Biochemist: The target is an antibiotic biosynthesis monooxygenase from Brevundimonas sp., possibly one domain of it: MYGLITRLTANPGQREALTELLVGGLAYRPGCLSYIVALDPQTHDGLWVTEVWMDEAAHKASLAMPETKSFTTRGWPMIATMHDTVVTQPVGGLGLD

The starting binder is an antibody Fv: VH: EVQLEQSGAELMKPGASVKISCKATGYIVTRRVMEWIKQRPGHSLEWIGEIYPLAWLEYYNEKVKGKVTFTADASSNTAYMQLSSLTSEDSAVYYCARFDDGDFYWGQGTTLTVSS VL: DIELTQSPATLSVTPGDSVSLSCRASQSVSNSLHWYQQKSHESPRLLIKYASTLQSGIPSRFSGSGSGTDFTLSINSVETEDFGVYFCQQRLGRPFTFGGGTKLDIK

The predicted pose of the binder on its target:
Amino acid sequence: MYGLITRLTANPGQREALTELLVGGLAYRPGCLSYIVALDPQTHDGLWVTEVWMDEAAHKASLAMPETKSFTTRGWPMIATMHDTVVTQPVGGLGLD
Amino acid sequence: EVQLEQSGAELMKPGASVKISCKATGYIVTRRVMEWIKQRPGHSLEWIGEIYPLAWLEYYNEKVKGKVTFTADASSNTAYMQLSSLTSEDSAVYYCARFDDGDFYWGQGTTLTVSS
Amino acid sequence: DIELTQSPATLSVTPGDSVSLSCRASQSVSNSLHWYQQKSHESPRLLIKYASTLQSGIPSRFSGSGSGTDFTLSINSVETEDFGVYFCQQRLGRPFTFGGGTKLDIK
Repeated sequence: MYGLITRLTANPGQREALTELLVGGLAYRPGCLSYIVALDPQTHDGLWVTEVWMDEAAHKASLAMPETKSFTTRGWPMIATMHDTVVTQPVGGLGLD
Repeated sequence: EVQLEQSGAELMKPGASVKISCKATGYIVTRRVMEWIKQRPGHSLEWIGEIYPLAWLEYYNEKVKGKVTFTADASSNTAYMQLSSLTSEDSAVYYCARFDDGDFYWGQGTTLTVSS
Repeated sequence: DIELTQSPATLSVTPGDSVSLSCRASQSVSNSLHWYQQKSHESPRLLIKYASTLQSGIPSRFSGSGSGTDFTLSINSVETEDFGVYFCQQRLGRPFTFGGGTKLDIK
């Protein structure tokens, strides 16, 4: 399995709209096993995205999908900062297959 | 600590192409957004665009459409900006930069001179 | 594109004077406005982030104010090392445009 953990900061006042685009647009792509969007309670505009994919190839294939391209057009402009993405090797967990 | 080290000055002829490098230390370049900024002598700063390699995301200022291409190489931890079909208007200092909520890291700049 | 208009273009002062530099945006940028100082042959240096937050290591004589479309950088009691060019940048909407700059000169 291939895991990604990303912290990002939305533009002022756009966190709720960005959360809707992430959950509604990106959470259900083929090969994605888990997709969790969480608000950062210590900031007004911060949030975390935790992803688990079958493998890196499935994640790479998702980058060409219509859902991902729609996010590039609609959601990316709402992001002030994409912080470092941590790559992980998930080994399992409740809700994973 | 984050550091951005750019390639050295370039002297080029019109019509050529050039590739400017920005080597990152202190973080993994493919997992963060890298920005590129142009400054012509005596002019303000001009934002050229950005690349987020992990997500295959690139955004270019319309003013540089077709002129500029961003790439990144994970094995060398280096971002690149290629300029094509050079003209005298491309003569400038070019910066790579990384924005963070807490900091804004700049490379030292790369001077490009395009002369006939 | 969101345009930033800085004024004045040049400001000549004597060390010890207090000054204010203006940055006006063509549309609201909320608090996503940042101020930089650039000295000759150097990379810009961040002074103020998010309109009013002083960057670590920047002297307290620098301050920023404003939101929306009108922003001000203030320098209390200018020192000789403060001479250079000051730029504002908005980061609300791509492209993340800069202002034309204000040159702070010794009188």

How does it sit?

Structural biologist: Mostly on its VH loops. CDR-H1 lies along target H83 to V87, CDR-H2 covers W76, M82 and the helix bearing L63, and CDR-H3 reaches T9, T81 and H83. VL adds contacts with N11, W76 and I79. Numbering is sequential along each chain, and binder residues carry a VH or VL label. All structures here are computer models, and the binding effects are predicted from their interfaces, not measured.

Biochemist: Consider VL S30F, at a CDR-L1 serine that grazes target P12. Does it raise, lower or preserve binding?

Structural biologist: It lowers predicted binding. The phenylalanine packs on P12, as does VL L92, but VH D101 loses its hydrogen bond to H83. Extra bulk at this edge may disturb contacts farther in.

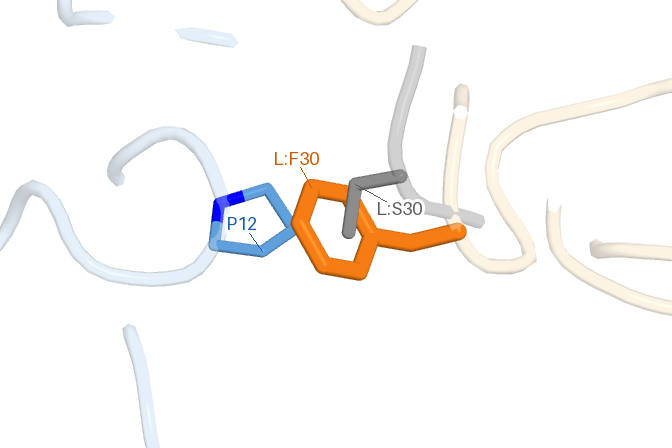
VL S30F near target P12, with the old side chain gray, the new one orange and target residues blue. In every panel, a dashed line is a polar contact in that particular model; the description keeps to bonds found in a majority of the models.

Biochemist: Next are VH R31V, L54Y and D100N together. VH R31 packs on target T85 and V87 and hydrogen-bonds to T85, backbone to backbone. VH L54 also packs on T85, while VH D100 brushes H83. Should this design bind worse?

Structural biologist: Yes, far worse by prediction. No reliable bound arrangement emerges, so the contacts cannot tell us which substitution is responsible.

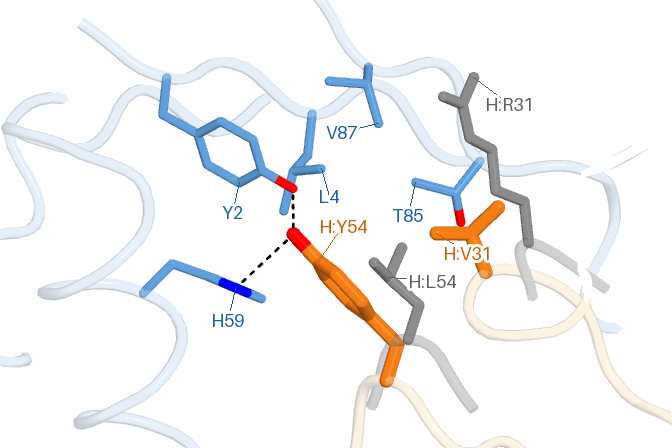
VH R31V and L54Y with target Y2, L4, H59, T85 and V87.

Biochemist: VH Y52, in CDR-H2, packs on target W76 and M82 and hydrogen-bonds to T85. Could Y52F cost some grip?

Structural biologist: No, the predicted grip stays about the same. The hydrogen bond goes with the hydroxyl, but both packing contacts survive, suggesting that the ring does most of the work.

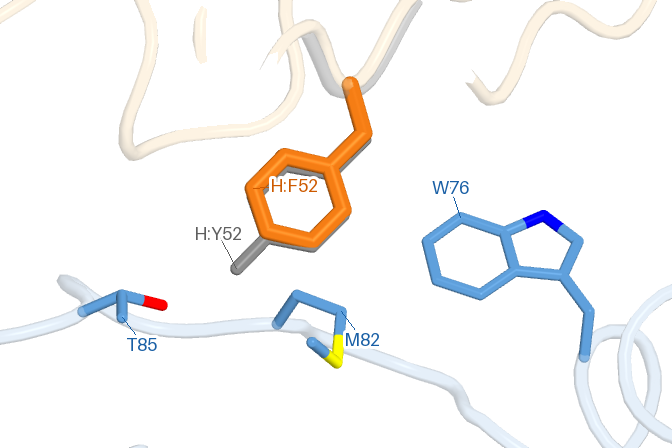
VH Y52F with target W76, M82 and T85.

Biochemist: VL S32 in CDR-L1 only skims target P12. Gain, loss or no change from S32E?

Structural biologist: A predicted loss. The glutamate and VL L92 pack on P12, while VH D101 loses its hydrogen bond to T9. Proline offers a carboxylate no partner, which may make the charge costly to accommodate.

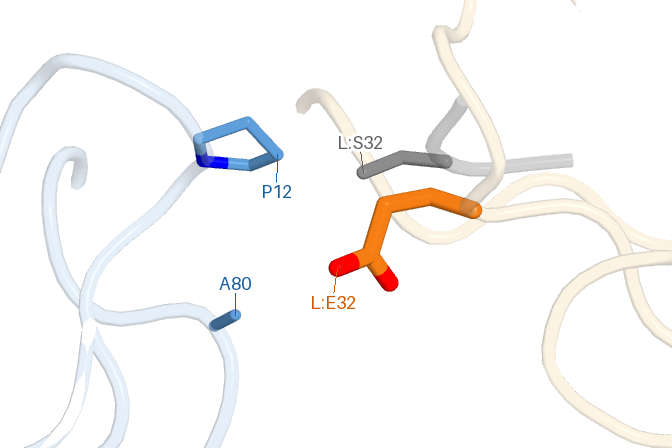
VL S32E with target P12 and A80.

Biochemist: Back to VH R31 in CDR-H1, lying against target T85 and V87. What affinity change is expected for R31L?

Structural biologist: A predicted increase, making this the best design so far. Leucine keeps both packing contacts, and VH L54 gains one with H59. The backbone bond to T85 drops out of this model, as does the bond from VL R94 to the W76 backbone. Arginine had no salt bridge here, so a nonpolar side chain probably suits the patch better.

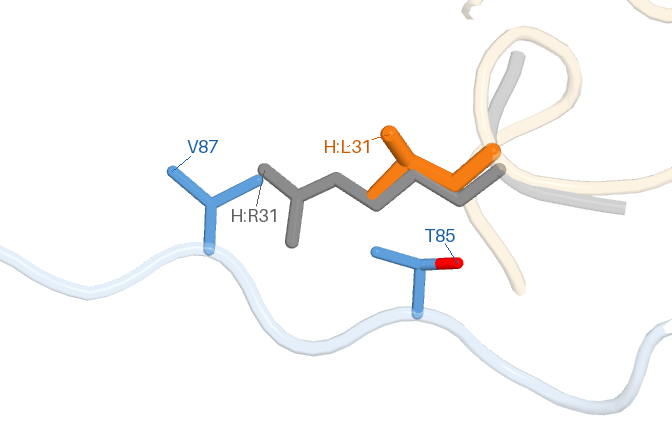
VH R31L with target T85 and V87.

Biochemist: With that leucine kept, consider VH A55W. The CDR-H2 alanine hardly reaches target L63. Is binding raised, lowered or preserved?

Structural biologist: Lowered, in the prediction. Tryptophan packs on M82, but VH D101 loses its hydrogen bonds to T81 and H83. So large a ring may nudge the binder out of place.

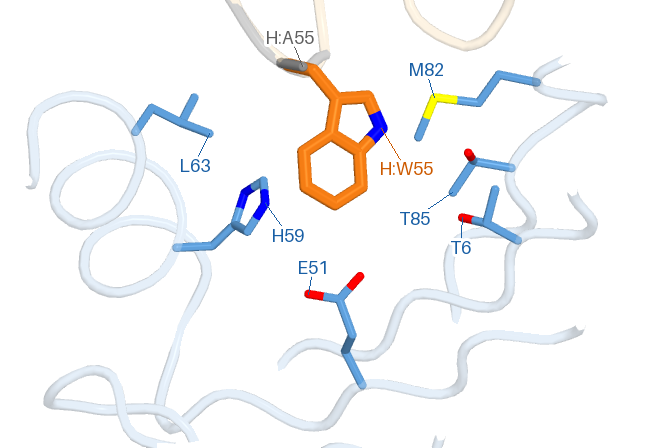
VH A55W with target residues including H59, L63 and M82.

Biochemist: Its neighbor VH W56 packs on target K60 and L63. Should W56I bind worse than the best design so far?

Structural biologist: No, it is predicted to bind about as well. Isoleucine keeps L63 and lets go of K60, while VH D101 gains packing on T9. The large ring seems dispensable.

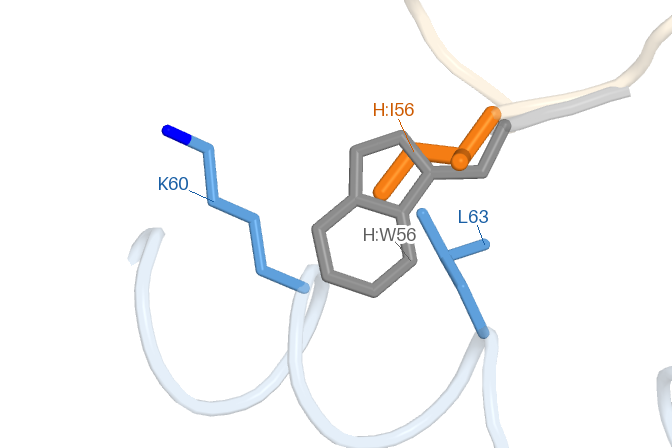
VH W56I with target K60 and L63.

Biochemist: VL N31 packs on target P12, and VL S32 lightly touches N11 and P12. Could N31D with S32D loosen the grip?

Structural biologist: Yes, the predicted grip loosens greatly. VL D31 has no lasting contact, VL D32 merely brushes A80, and VH D101 loses its bonds to T9 and T81. As with VL S32E, acid may be unwelcome beside this uncharged patch.

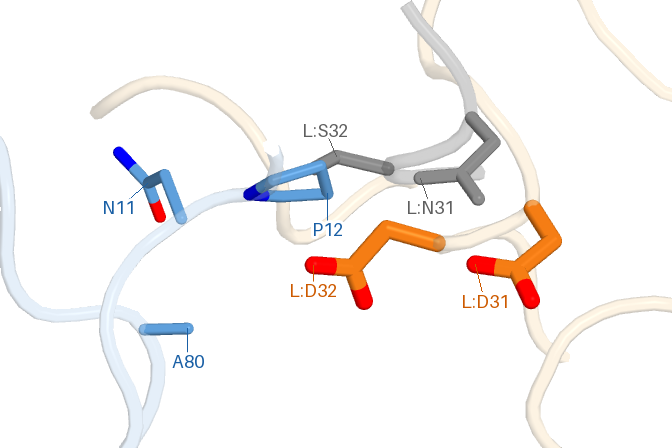
VL N31D and S32D with target N11, P12 and A80.

Biochemist: VH L54 packs on target H59 and T85, VH L57 packs on T72 and W76, and VH F99 grazes A80 and T81. Gain, loss or no change from L54T, L57I and F99S together?

Structural biologist: A computed loss. VH T54 packs on L4 instead, VH I57 keeps only W76, and VH S99 loses touch. VL S30 gains P12, but VH W56 loses K60 and VH D101 its bonds to T9 and T81. Thinner hydrophobic coverage is a plausible cause, though no single substitution can be blamed.

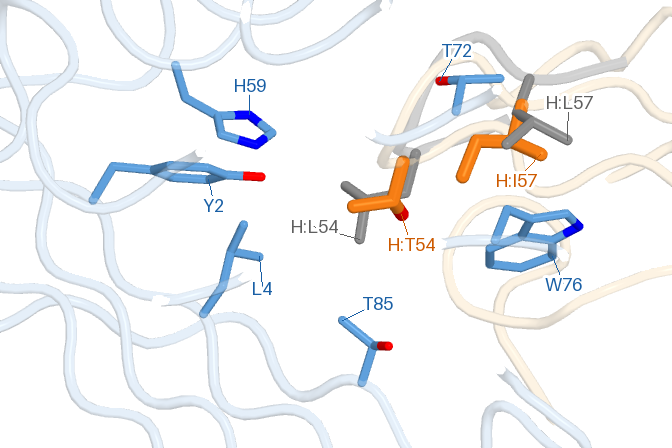
VH L54T and L57I with target residues including L4, H59, T72, W76 and T85.

Biochemist: What is the expected affinity change for VH A55L with W56E? The alanine just reaches target L63, and the tryptophan rests on K60 and L63.

Structural biologist: A predicted increase, and both are carried forward. VH E56 forms a salt bridge with K60 while still packing on L63, and VH L55 brushes H59 and L63. Pairing the lysine with an acid may help, but the credit belongs to the two jointly.

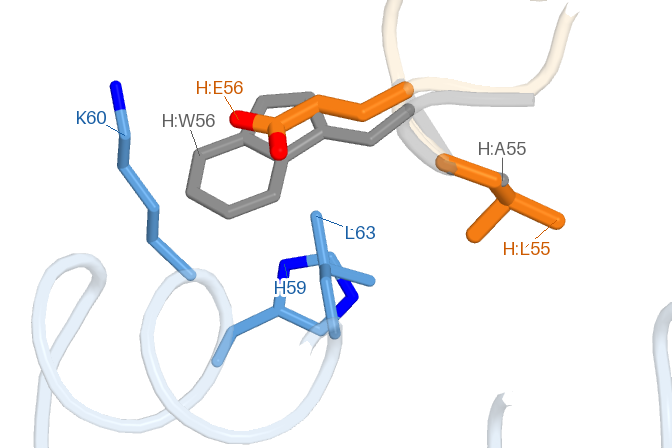
VH A55L and W56E with target H59, K60 and L63.

Biochemist: Consider VH E50N, where the CDR-H2 glutamate hydrogen-bonds to target W76. Does binding rise, fall or hold?

Structural biologist: It falls sharply in the prediction. Asparagine scarcely reaches W76. Although VL L92 gains P12, VH V33 loses its packing on W76, VH L31 its packing on T85, and VH D101 its bond to T9. Glutamate's reach to the indole NH probably anchors the surrounding contacts.

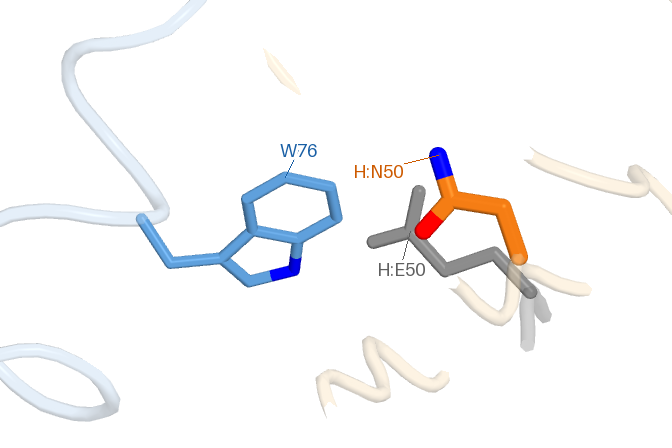
VH E50N with target W76.

Biochemist: Now VH V33Q, Y52F and E56S. The valine packs on target W76, the tyrosine contacts W76, M82 and T85, and the glutamate holds K60 and L63. Should this bind worse than the best design so far?

Structural biologist: Yes, the prediction is much worse. VH Q33 only grazes M82, and VH S56 only grazes L63, with the K60 salt bridge gone. VH F52 still packs, and VH R98 gains a salt bridge with D84. Since Y52F alone was neutral earlier, suspicion falls on the other two.

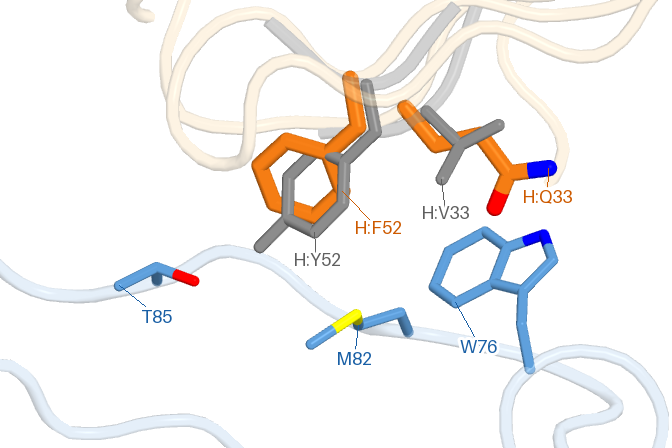
VH V33Q and Y52F with target W76, M82 and T85.

Biochemist: VH L55 sits lightly against target H59 and L63. Could L55I cost any grip?

Structural biologist: No, the modelled grip is essentially unchanged, so leucine stays. Isoleucine packs on L63, and either medium-sized aliphatic side chain seems to fit.

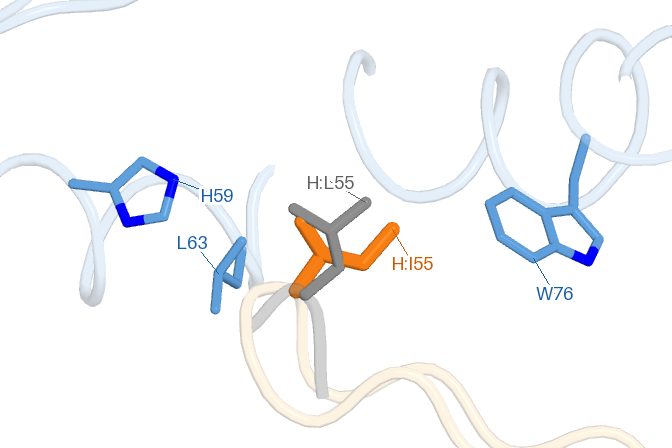
VH L55I with target H59, L63 and W76.

Biochemist: VH R32 packs on target H83 and D84 and forms a salt bridge with D84. VH F104 has no stable target contact, and VL N31 now just brushes P12. Gain, loss or no change from VH R32H, VH F104E and VL N31S?

Structural biologist: A predicted gain, and all three are kept. VH H32 retains the packing and hydrogen-bonds to the M82 backbone. VH R98 takes over the D84 salt bridge, and VH D100 packs on T81 and H83. VH E104 stays off the target, and VL S31 still brushes P12. The compact histidine may let CDR-H3 settle closer, but its effect is not isolated.

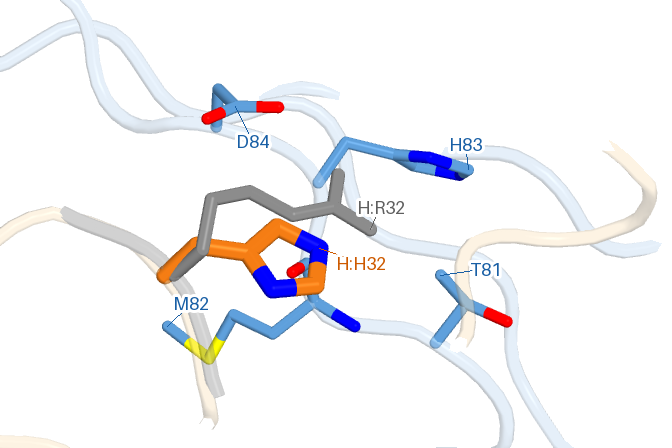
VH R32H with target T81, M82, H83 and D84.

Biochemist: VH L31 packs on target T85 and V87, with the backbone bond to T85 present again, and VH R98 in CDR-H3 pairs with D84. What affinity change is expected from L31S with R98N?

Structural biologist: A large predicted decrease. Serine still contacts T85 but loses V87, and asparagine leaves the target altogether. VH H32 gains a bond to D84 and VH V33 reaches M82, but VH H32 slips off H83 and VH D100 off T81. Giving up both nonpolar packing and a charge pair probably explains the drop.

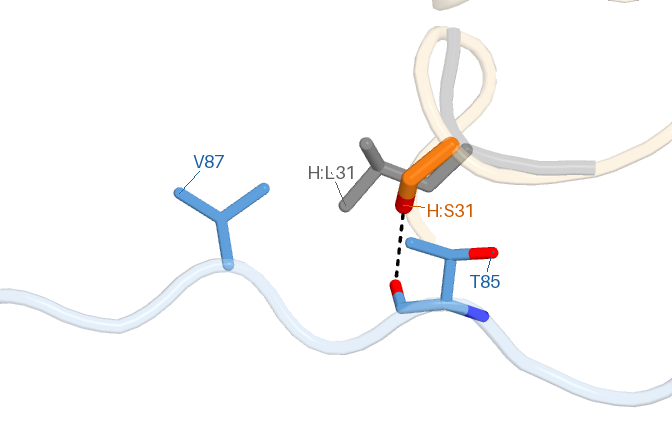
VH L31S with target T85 and V87.

Biochemist: Consider VH Y52R with VL R94N. The tyrosine packs on target W76 and M82 and bonds to T85, while the CDR-L3 arginine packs on W76. Is binding raised, lowered or preserved?

Structural biologist: Greatly lowered, by prediction, and the binder shifts position. VH R52 packs on M82 and bonds to its backbone, but leaves W76, which VL N94 hardly touches. VH L31 loses T85, and VH H32 trades H83 packing for a bond to D84. Uncovering the tryptophan from two sides likely unsettles the interface.

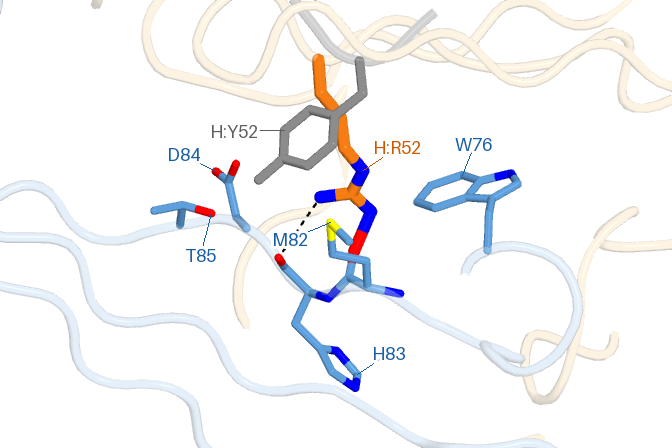
VH Y52R with target W76, M82, H83, D84 and T85.

Biochemist: In the best design so far, VH V33 packs on target W76, VH L55 on M82 and VH E56 on L63. Should V33T, L55E and E56S together bind worse?

Structural biologist: Yes, worse in the prediction. Threonine keeps W76, but VH E55 lands near the target's E51, and VH S56 only skims L63. VH D101 gains packing on T81, while VL Y50 loses P12. Charge repulsion and lost packing may both contribute.

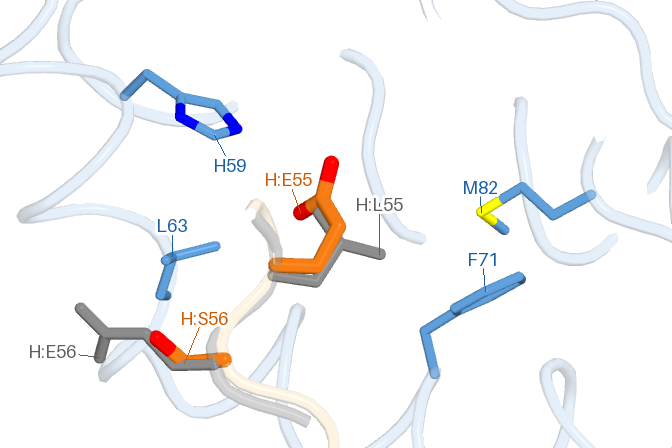
VH L55E and E56S with target H59, L63, F71 and M82.

Biochemist: Which design comes out best overall?

Structural biologist: The one carrying VH R31L, R32H, A55L, W56E and F104E with VL N31S. It is predicted to bind far better than the start, with a confidently modelled interface: VH: EVQLEQSGAELMKPGASVKISCKATGYIVTLHVMEWIKQRPGHSLEWIGEIYPLLELEYYNEKVKGKVTFTADASSNTAYMQLSSLTSEDSAVYYCARFDDGDEYWGQGTTLTVSS VL: DIELTQSPATLSVTPGDSVSLSCRASQSVSSSLHWYQQKSHESPRLLIKYASTLQSGIPSRFSGSGSGTDFTLSINSVETEDFGVYFCQQRLGRPFTFGGGTKLDIK

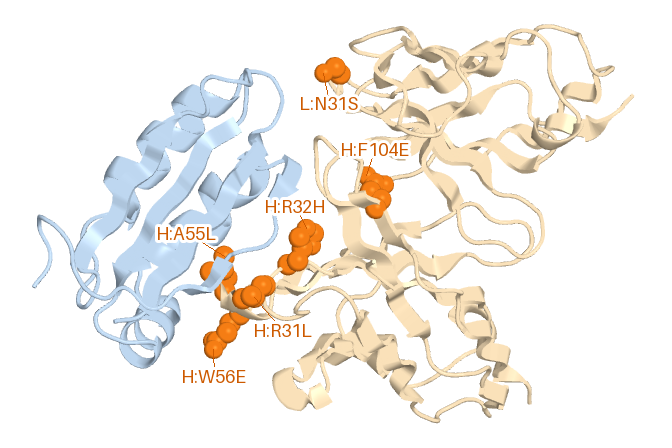
The whole final complex, with the target pale blue, the binder pale orange and side chains that differ from the start as orange spheres.

Biochemist: So what does this target want from a binder?

Structural biologist: The predictions favor enclosing target W76, with a hydrogen-bonding glutamate at VH 50, an aromatic ring at VH 52, and packing from VH V33, VH L57 and VL R94. Along target M82 to V87, they favor leucine at VH 31 and a positive partner for D84, supplied in the best design by VH R98 alongside VH H32.

Near target H59, L63 and M82, medium-sized aliphatic residues at VH 54 and 55 fare well. VH 56 seems to need enough length to pack on L63. Glutamate serves, though its K60 salt bridge is not present in every model.

The predictions disfavor tryptophan or an acid at VH 55, bulk or acids in CDR-L1 beside target P12, and substitutions that pull side chains away from W76. A new contact at the rim is rarely worth disturbing those at the center.